# Mutating a minibinder against a DUF3788 family protein

The target is a DUF3788 family protein from Phycisphaerales.

Target sequence: MSQMPQPTHTPWIDRFNTPSIDTLLEQYESHALTLAQNALKGLTEIVETEPAIEWKGLPWRWTCVYRAEGEPEPCVYLIPTPDWPSIAMPVPASVVEELLAKRSSSRYIKETLLHACQVGHIRWAEWSIQGRAQLSDVLGLAQGIINGQPV

Starting binder sequence: SEKLMEELRASIQEIIEILQEMYEALKSGTMTDRRLANMIFDLSFMIKELIQLLKELEEEMKEEERKRKSQ

Co-folded model of the target and the binder:
């Protein structure tokens, strides 16, 4: 035995070693950490379940995956992207049309949805969360989609 | 490396499982737009992973060849 495994400096990159939620978020500096913790709390309140920590390939690695109670399909993701957390979700194309028609809808939300990739009648959207207003906008959208609230 | 080969096997196995699930959903008529979108994005992420792991394997092979030639 000539070599021992090297310790990793980013433990959440090892697909064979599932991290805790705390470990997943420890990479962040104080203000980004606060945003990530608030996103986790907000999404947990919206979906009313705890997230599962799942390996989502090299693009997202270990990701917090939310499923509503009794639903097998994920509805929203909290992704530990470098520097700032990200939230992703499938958005029905009909909701995108409603949001784009409203002058009052958040530009931050609309800009991402306008360019989101579409598969069937679903737009896949991902937002980098760099401020409280951005987080509030995305959580509002998630609440509307997941629980049927007006957007 | 053994770790890299294990990662490749895991990525390939996940791709196969996603494809099998897609086939069963289509056959049983249980596919929804959301389920399809989720499966497509999961598949794309695993394929991106596979491509990156194959690049890393190629670099390992090139480095081993350079070491052999320099000896």
């Amino acid at each position: 035995m000539s070599q021992m495994p090297q310790p990793t400096h980013t433990p959440w990159i090892d697909r064979f070693n599932t991290p805790s939620i705390d470990t997943l978020l420890e990479q962040y500096e104080s203000h980004a950490l606060t945003l990530a913790q608030n996103a986790l709390k907000g999404l947990t309140e919206i979906v009313e379940t705890e997230p599962a920590i799942e390996w989502k390939g090299l693009p997202w690695r270990w990701t917090c995956v939310y499923r509503a109670e009794g639903e097998p399909e994920p509805c929203v993701y909290l992704i530990p992207t470098p520097d700032w957390p990200s939230i992703a979700m499938p958005v029905p194309a009909s909701v995108v049309e409603e949001l784009l028609a409203k002058r009052s809808s958040s530009r931050y939300i609309k800009e991402t949805l306008l360019h989101a990739c579409q598969v069937g009648h679903i737009r896949w959207a991902e937002w980098s969360i760099q401020g409280r207003a951005q987080l509030s906008d995305v959580l509002g959208l998630a609440q509307g989609i997941i629980n049927g609230q007006p957007v | 490396s053994e770790k890299l080969m294990e990662e490749l096997r895991a990525s390939i196995q996940e791709i196969i499982e996603i494809l099998q699930e897609m086939y069963e959903a289509l056959k049983s008529g249980t596919m929804t737009d959301r389920r399809l979108a989720n499966m497509i994005f999961d598949l794309s992420f695993m394929i991106k992973e596979l491509i990156q792991l194959l690049k890393e394997l190629e670099e390992e092979m090139k480095e081993e060849e350079r070491k052999r030639k320099s000896q």

Every structure and outcome here is computed rather than measured, so all statements about binding are predictions.

## Glu49Asn

We begin with Glu49Asn, in the binder's second helix, and the modelled interface deteriorates sharply. The glutamate forms a salt bridge with target Arg15, hydrogen-bonds to Trp55, and lies against Trp55, Gly57 and Leu58. With asparagine, the binder cannot be placed reliably. A shorter, neutral side chain probably lacks both the reach and the charge for this site.

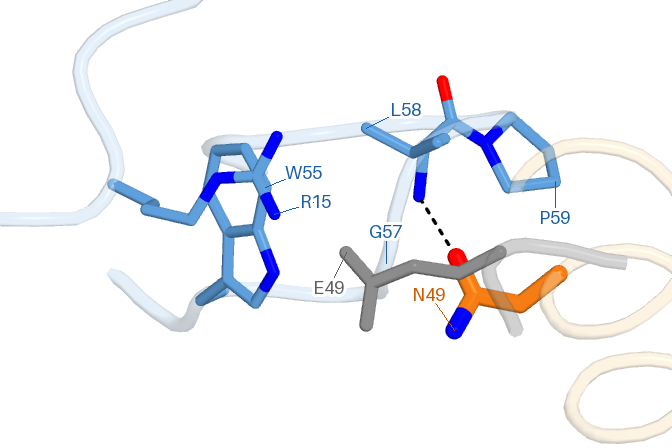
Glu49Asn beside target Arg15, Trp55, Gly57, Leu58 and Pro59, with the old side chain gray, the new one orange and the target's residues blue. Dashes in these pictures mark polar contacts in a single prediction; the description keeps to bonds found in a majority of the models.

## Lys3His

With Lys3His, near the start of the first helix, the modelled interface stays much the same. The binder gives up a salt bridge to target Asp14, and the histidine rests against target Phe16 instead. Either that bridge contributes little or the new contact makes up for it.

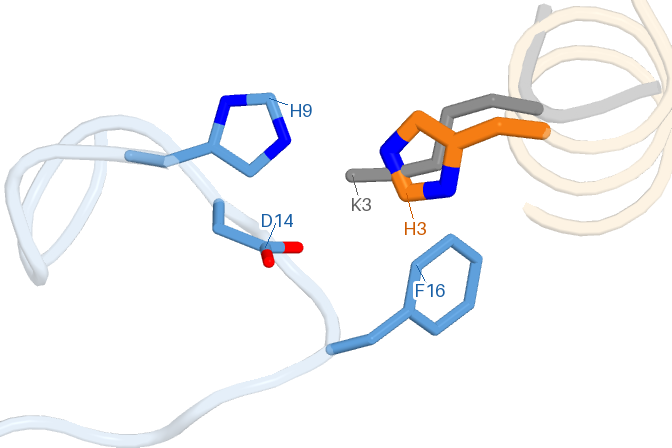
Lys3His with target His9, Asp14 and Phe16.

## Glu7Val

One turn along, Glu7Val makes the modelled interface deteriorate badly. Glutamate leans on target Phe16, while valine touches both Phe16 and Trp12. Elsewhere, binder Glu14 gains a salt bridge to target Arg15, but binder Ala10 loses touch with that arginine, and binder Met46 with target Gly57. These shifts do not readily explain so large a drop, though a β-branched residue may sit poorly in this helix.

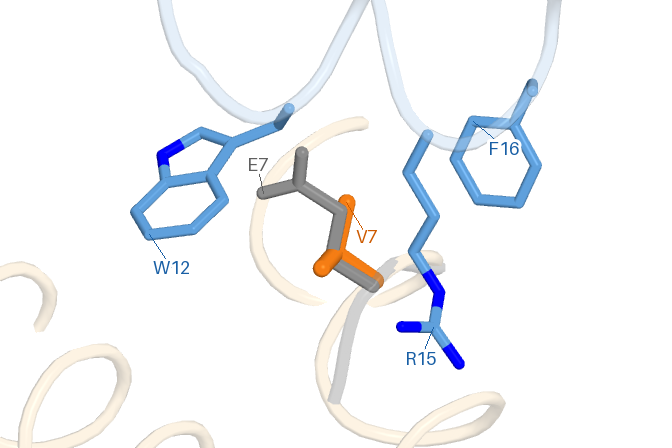
Glu7Val with target Trp12, Arg15 and Phe16.

## Arg35Tyr

The modelled interface also deteriorates with Arg35Tyr, early in the second helix. Arginine lies against target Glu73 and forms a salt bridge with it. Tyrosine keeps the contact but cannot pair with the charge, which plausibly accounts for the loss.

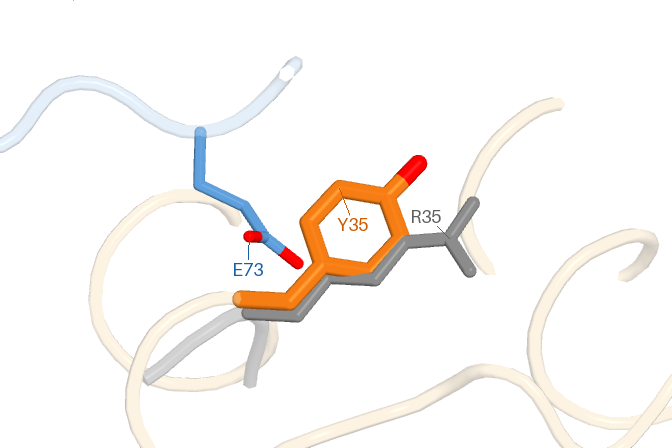
Arg35Tyr with target Glu73.

## Glu49Met

Back at position 49, Glu49Met brings a steep deterioration of the modelled interface. No dependable binding arrangement emerges. Methionine is long and flexible, but it cannot reproduce the glutamate's salt bridge to target Arg15 or readily replace its hydrogen bond to Trp55. Length alone, it seems, is not enough.

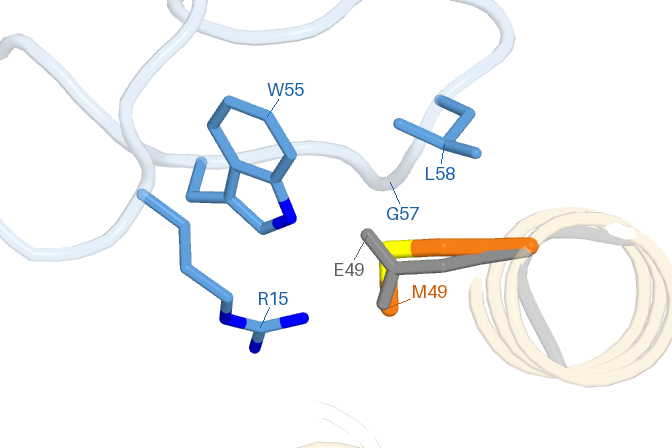
Glu49Met, with the variant laid onto the earlier design's pose, beside target Arg15, Trp55, Gly57 and Leu58.

## Leu36Pro

Next comes Leu36Pro, and the modelled interface deteriorates severely. Leucine makes a hydrophobic contact with target Val119, whereas the proline variant has no trustworthy placement. Proline lacks the backbone NH that a helix uses for hydrogen bonding, so it may distort this stretch as well as removing the leucine.

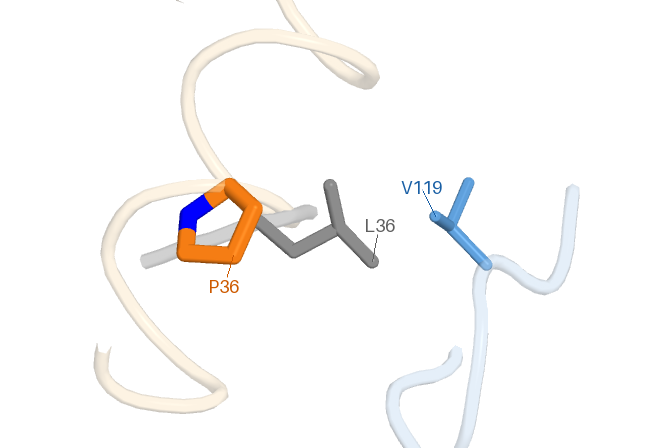
Leu36Pro with target Val119.

## Lys48Arg and Glu49Leu

Together, Lys48Arg and Glu49Leu cause a large deterioration in the modelled interface. Beforehand, the lysine rests on target Pro59 and the glutamate bonds to target Arg15 and Trp55. Afterwards, the binder's position is uncertain. We cannot separate the mutations, although losing Glu49 is the natural suspect, given the asparagine and methionine variants.

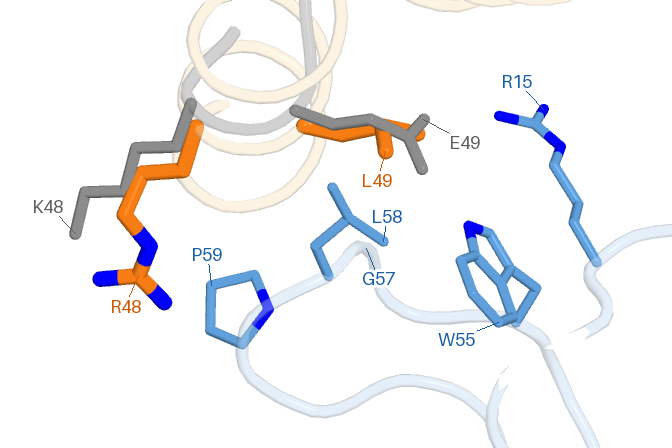
Lys48Arg and Glu49Leu with target Arg15, Trp55, Gly57, Leu58 and Pro59.

## Phe45Ala

With Phe45Ala, in the second helix, the modelled interface improves. Phenylalanine covers target Lys56, Pro59 and Trp60. Alanine gives up those contacts, but its backbone forms a hydrogen bond with the backbone of target Leu58. Binder Arg34 also reaches target Ile122 and binder Met46 reaches target Trp55, while binder Lys48 leaves Pro59. Perhaps the ring is too bulky for the helix to settle against this loop. This variant becomes the best design so far, and we carry Ala45 forward.

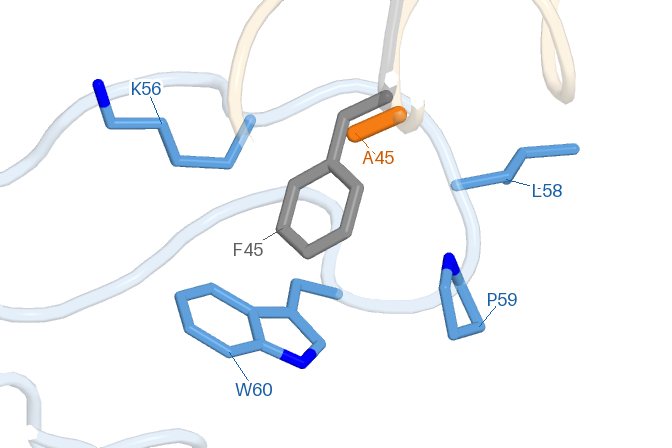
Phe45Ala with target Lys56, Leu58, Pro59 and Trp60.

## Asp33Glu and Ala45Ser

When Asp33Glu is paired with Ala45Ser, the modelled interface deteriorates. Like the aspartate, Glu33 hydrogen-bonds to the side chain and backbone of target His121, but it no longer touches Gly120. Ser45 keeps the backbone bond to target Leu58, and binder Arg34 loses contact with target Ile122. A hydroxyl may be unwelcome in the nonpolar surroundings of position 45, but either mutation could be responsible.

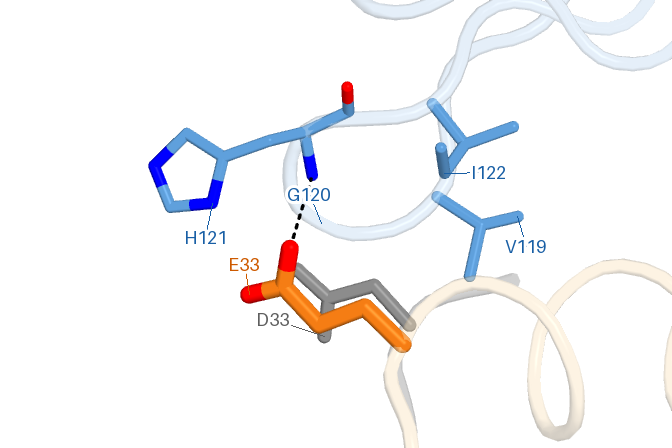
Asp33Glu with target Val119, Gly120, His121 and Ile122.

## Arg34Met and Lys48Pro

The modelled interface deteriorates drastically under Arg34Met and Lys48Pro. In the best design so far, Arg34 forms a salt bridge with target Glu71, hydrogen-bonds to the backbone of Glu73 and Pro74, and touches Cys75, Pro90 and Ile122. Lys48 only grazes target Leu58. The variant finds no convincing position on the target, which could reflect the lost arginine bonds, a proline in mid-helix, or both.

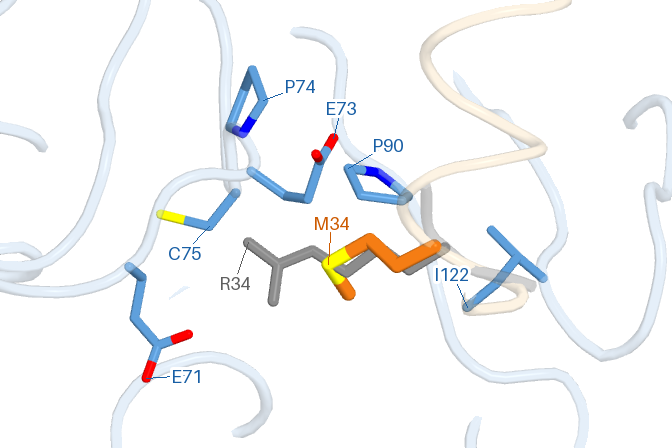
Arg34Met with target Glu71, Glu73, Pro74, Cys75, Pro90 and Ile122.

## Leu26Tyr

Leu26Tyr, late in the first helix, leads the modelled interface to deteriorate. Neither side chain makes a lasting contact with the target, yet binder Arg34 loses its hydrogen bond to the backbone of target Glu73. The effect is presumably indirect, with the larger ring perhaps disturbing how the binder's helices fit together.

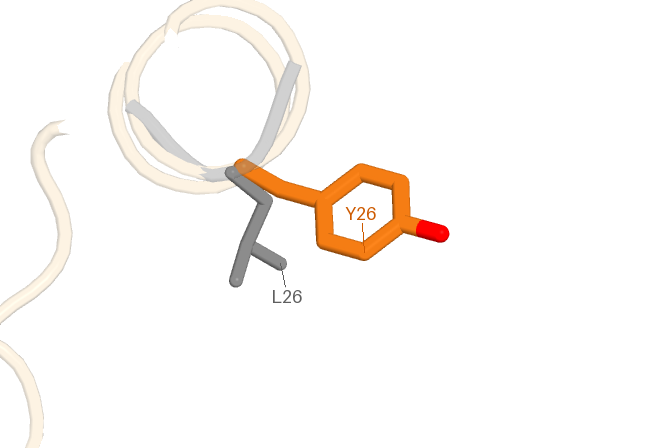
Leu26Tyr, with no target residue close enough to be drawn.

## Asn38His and Ala45Leu

Combining Asn38His with Ala45Leu improves the modelled interface. Asn38 hydrogen-bonds to target Glu73 and the backbone of Pro74, and touches Trp124. Histidine trades those bonds for broader contact, laying its ring against Glu73, Pro74, Pro90 and Trp124.

Leu45 loses the alanine's backbone bond but covers target Lys56, Pro59 and Trp60, as phenylalanine did, with less bulk. Nearby, binder Lys48 returns to Pro59, Glu49 hydrogen-bonds to the backbone of target Leu58, and binder Leu53 meets that same leucine. Binder Asp33 loses its contacts with target Gly120 and the His121 backbone.

A closer fit at both sites is a reasonable explanation, though neither mutation can claim the credit alone. We carry both forward in the best design so far.

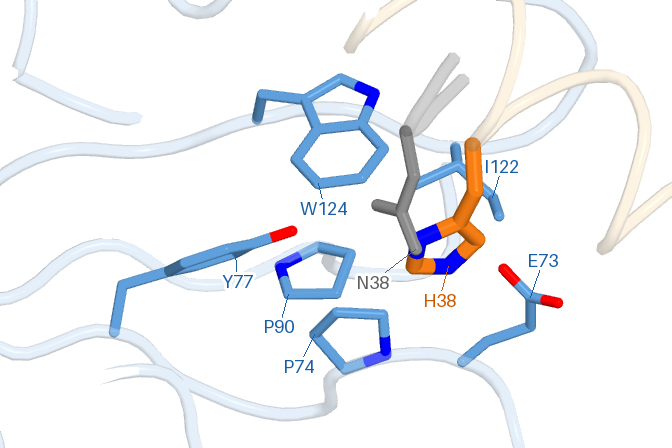
Asn38His with target Glu73, Pro74, Tyr77, Pro90, Ile122 and Trp124.

## Arg34Leu and Phe41Leu

Arg34Leu and Phe41Leu leave the modelled interface essentially unchanged. Leu34 gives up the arginine's hydrogen bond to the backbone of target Pro74, but stays against Glu73 and reaches Pro90. Leu41 keeps the phenylalanine's contacts with target Trp60 and Trp124 and adds Tyr77. Binder Asp33 regains its hold on target Gly120 and His121. Gains and losses may cancel, and we keep neither mutation.

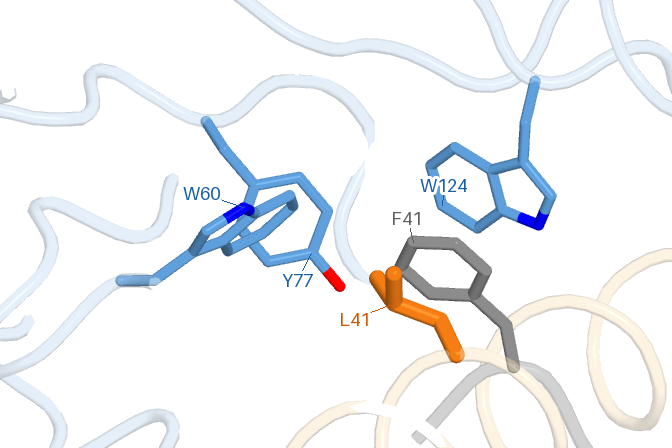
Phe41Leu with target Trp60, Tyr77 and Trp124.

## Arg35Lys

Arg35Lys makes little difference to the modelled interface. At this stage the arginine lies against target Glu73 without a salt bridge, and lysine merely brushes it. Unlike tyrosine, lysine preserves the positive charge near that glutamate, which may be why it is tolerated. Arg35 stays.

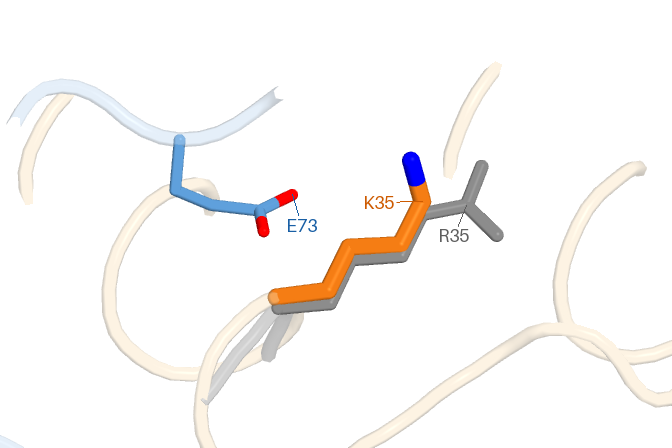
Arg35Lys with target Glu73.

## Ser70Pro

With Ser70Pro, the modelled interface holds steady. Neither residue keeps any regular contact with the target. At the very end of the second helix, a proline probably has little structure to disrupt. The mutation is not retained.

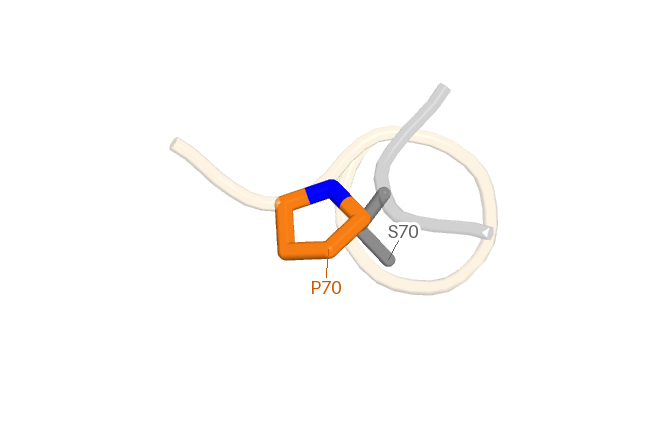
Ser70Pro, with no target residue near enough to be shown.

## Glu7Thr and Leu53Gln

For Glu7Thr with Leu53Gln, the modelled interface deteriorates. Thr7 keeps the contact with target Phe16 and adds Arg15, which also gains a hydrogen bond from binder Ser11. Gln53, however, hardly reaches target Leu58, where leucine sat against it, and binder Glu49 loses its bond to the Leu58 backbone. Weaker hydrophobic contact could be the cause, but threonine is β-branched like the earlier valine and may also contribute.

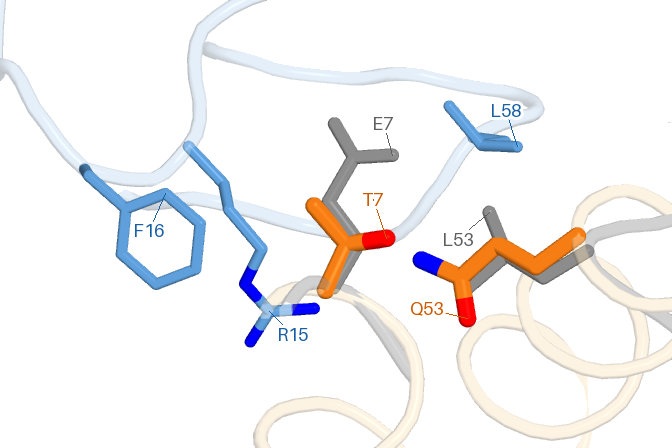
Glu7Thr and Leu53Gln with target Arg15, Phe16 and Leu58.

## His38Tyr

After His38Tyr, the modelled interface is about as good as before. Tyrosine keeps the histidine's contacts with target Glu73, Pro74, Pro90 and Trp124, and adds Ile122 and a hydrogen bond to the Pro74 backbone. The site appears to accept either ring, and the extra contacts bring no clear gain. His38 stays.

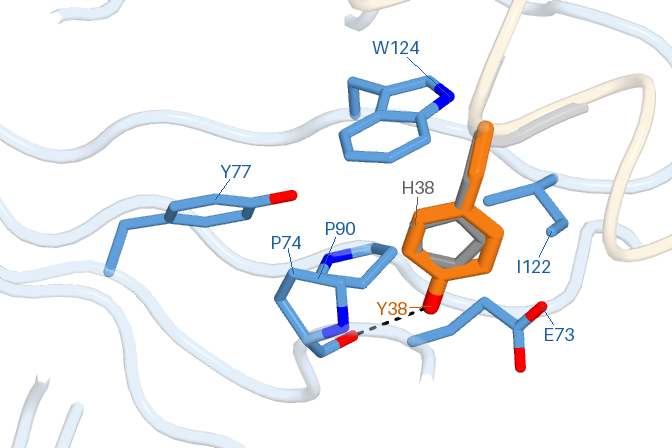
His38Tyr with target Glu73, Pro74, Tyr77, Pro90, Ile122 and Trp124.

## The resulting design

The best design overall differs from the start by Asn38His and Phe45Leu. Its modelled interface is greatly improved and is predicted with confidence.

Final binder sequence: SEKLMEELRASIQEIIEILQEMYEALKSGTMTDRRLAHMIFDLSLMIKELIQLLKELEEEMKEEERKRKSQ

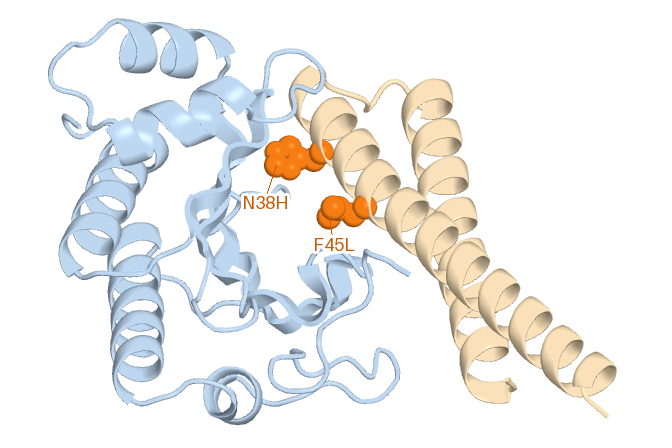
The whole final complex, with the target pale blue, the binder pale orange and the side chains changed by Asn38His and Phe45Leu as orange spheres.

## What this target wants from a binder

The predictions favor an intact second helix carrying most of the interface. Its clearest requirement is glutamate at binder position 49, bonded to target Arg15 and Trp55. Every variant that replaces it fares far worse.

At binder position 45, they favor a nonpolar side chain smaller than phenylalanine, beside target Pro59 and Trp60. Alanine helps on its own, and the best design pairs leucine there with His38. At position 38, either histidine or tyrosine fits against target Pro74, Pro90 and Trp124. Position 35 appears to prefer a positive charge near target Glu73.

Around these, the design keeps hydrophobic residues at binder positions 37 and 40 against target Val119, at 41 against Trp60 and Trp124, and at 53 against Leu58. Binder Asp42 pairs with target Lys56, though it is never varied. In the first helix, the predictions favor keeping Glu7 against target Phe16, while positions 3 and 70, near the binder's ends, tolerate the changes tried.

They argue against proline within the contacting part of the second helix, against tyrosine at 26 or 35, and against valine, and possibly threonine, at 7. They also caution against judging a mutation by its added contacts alone.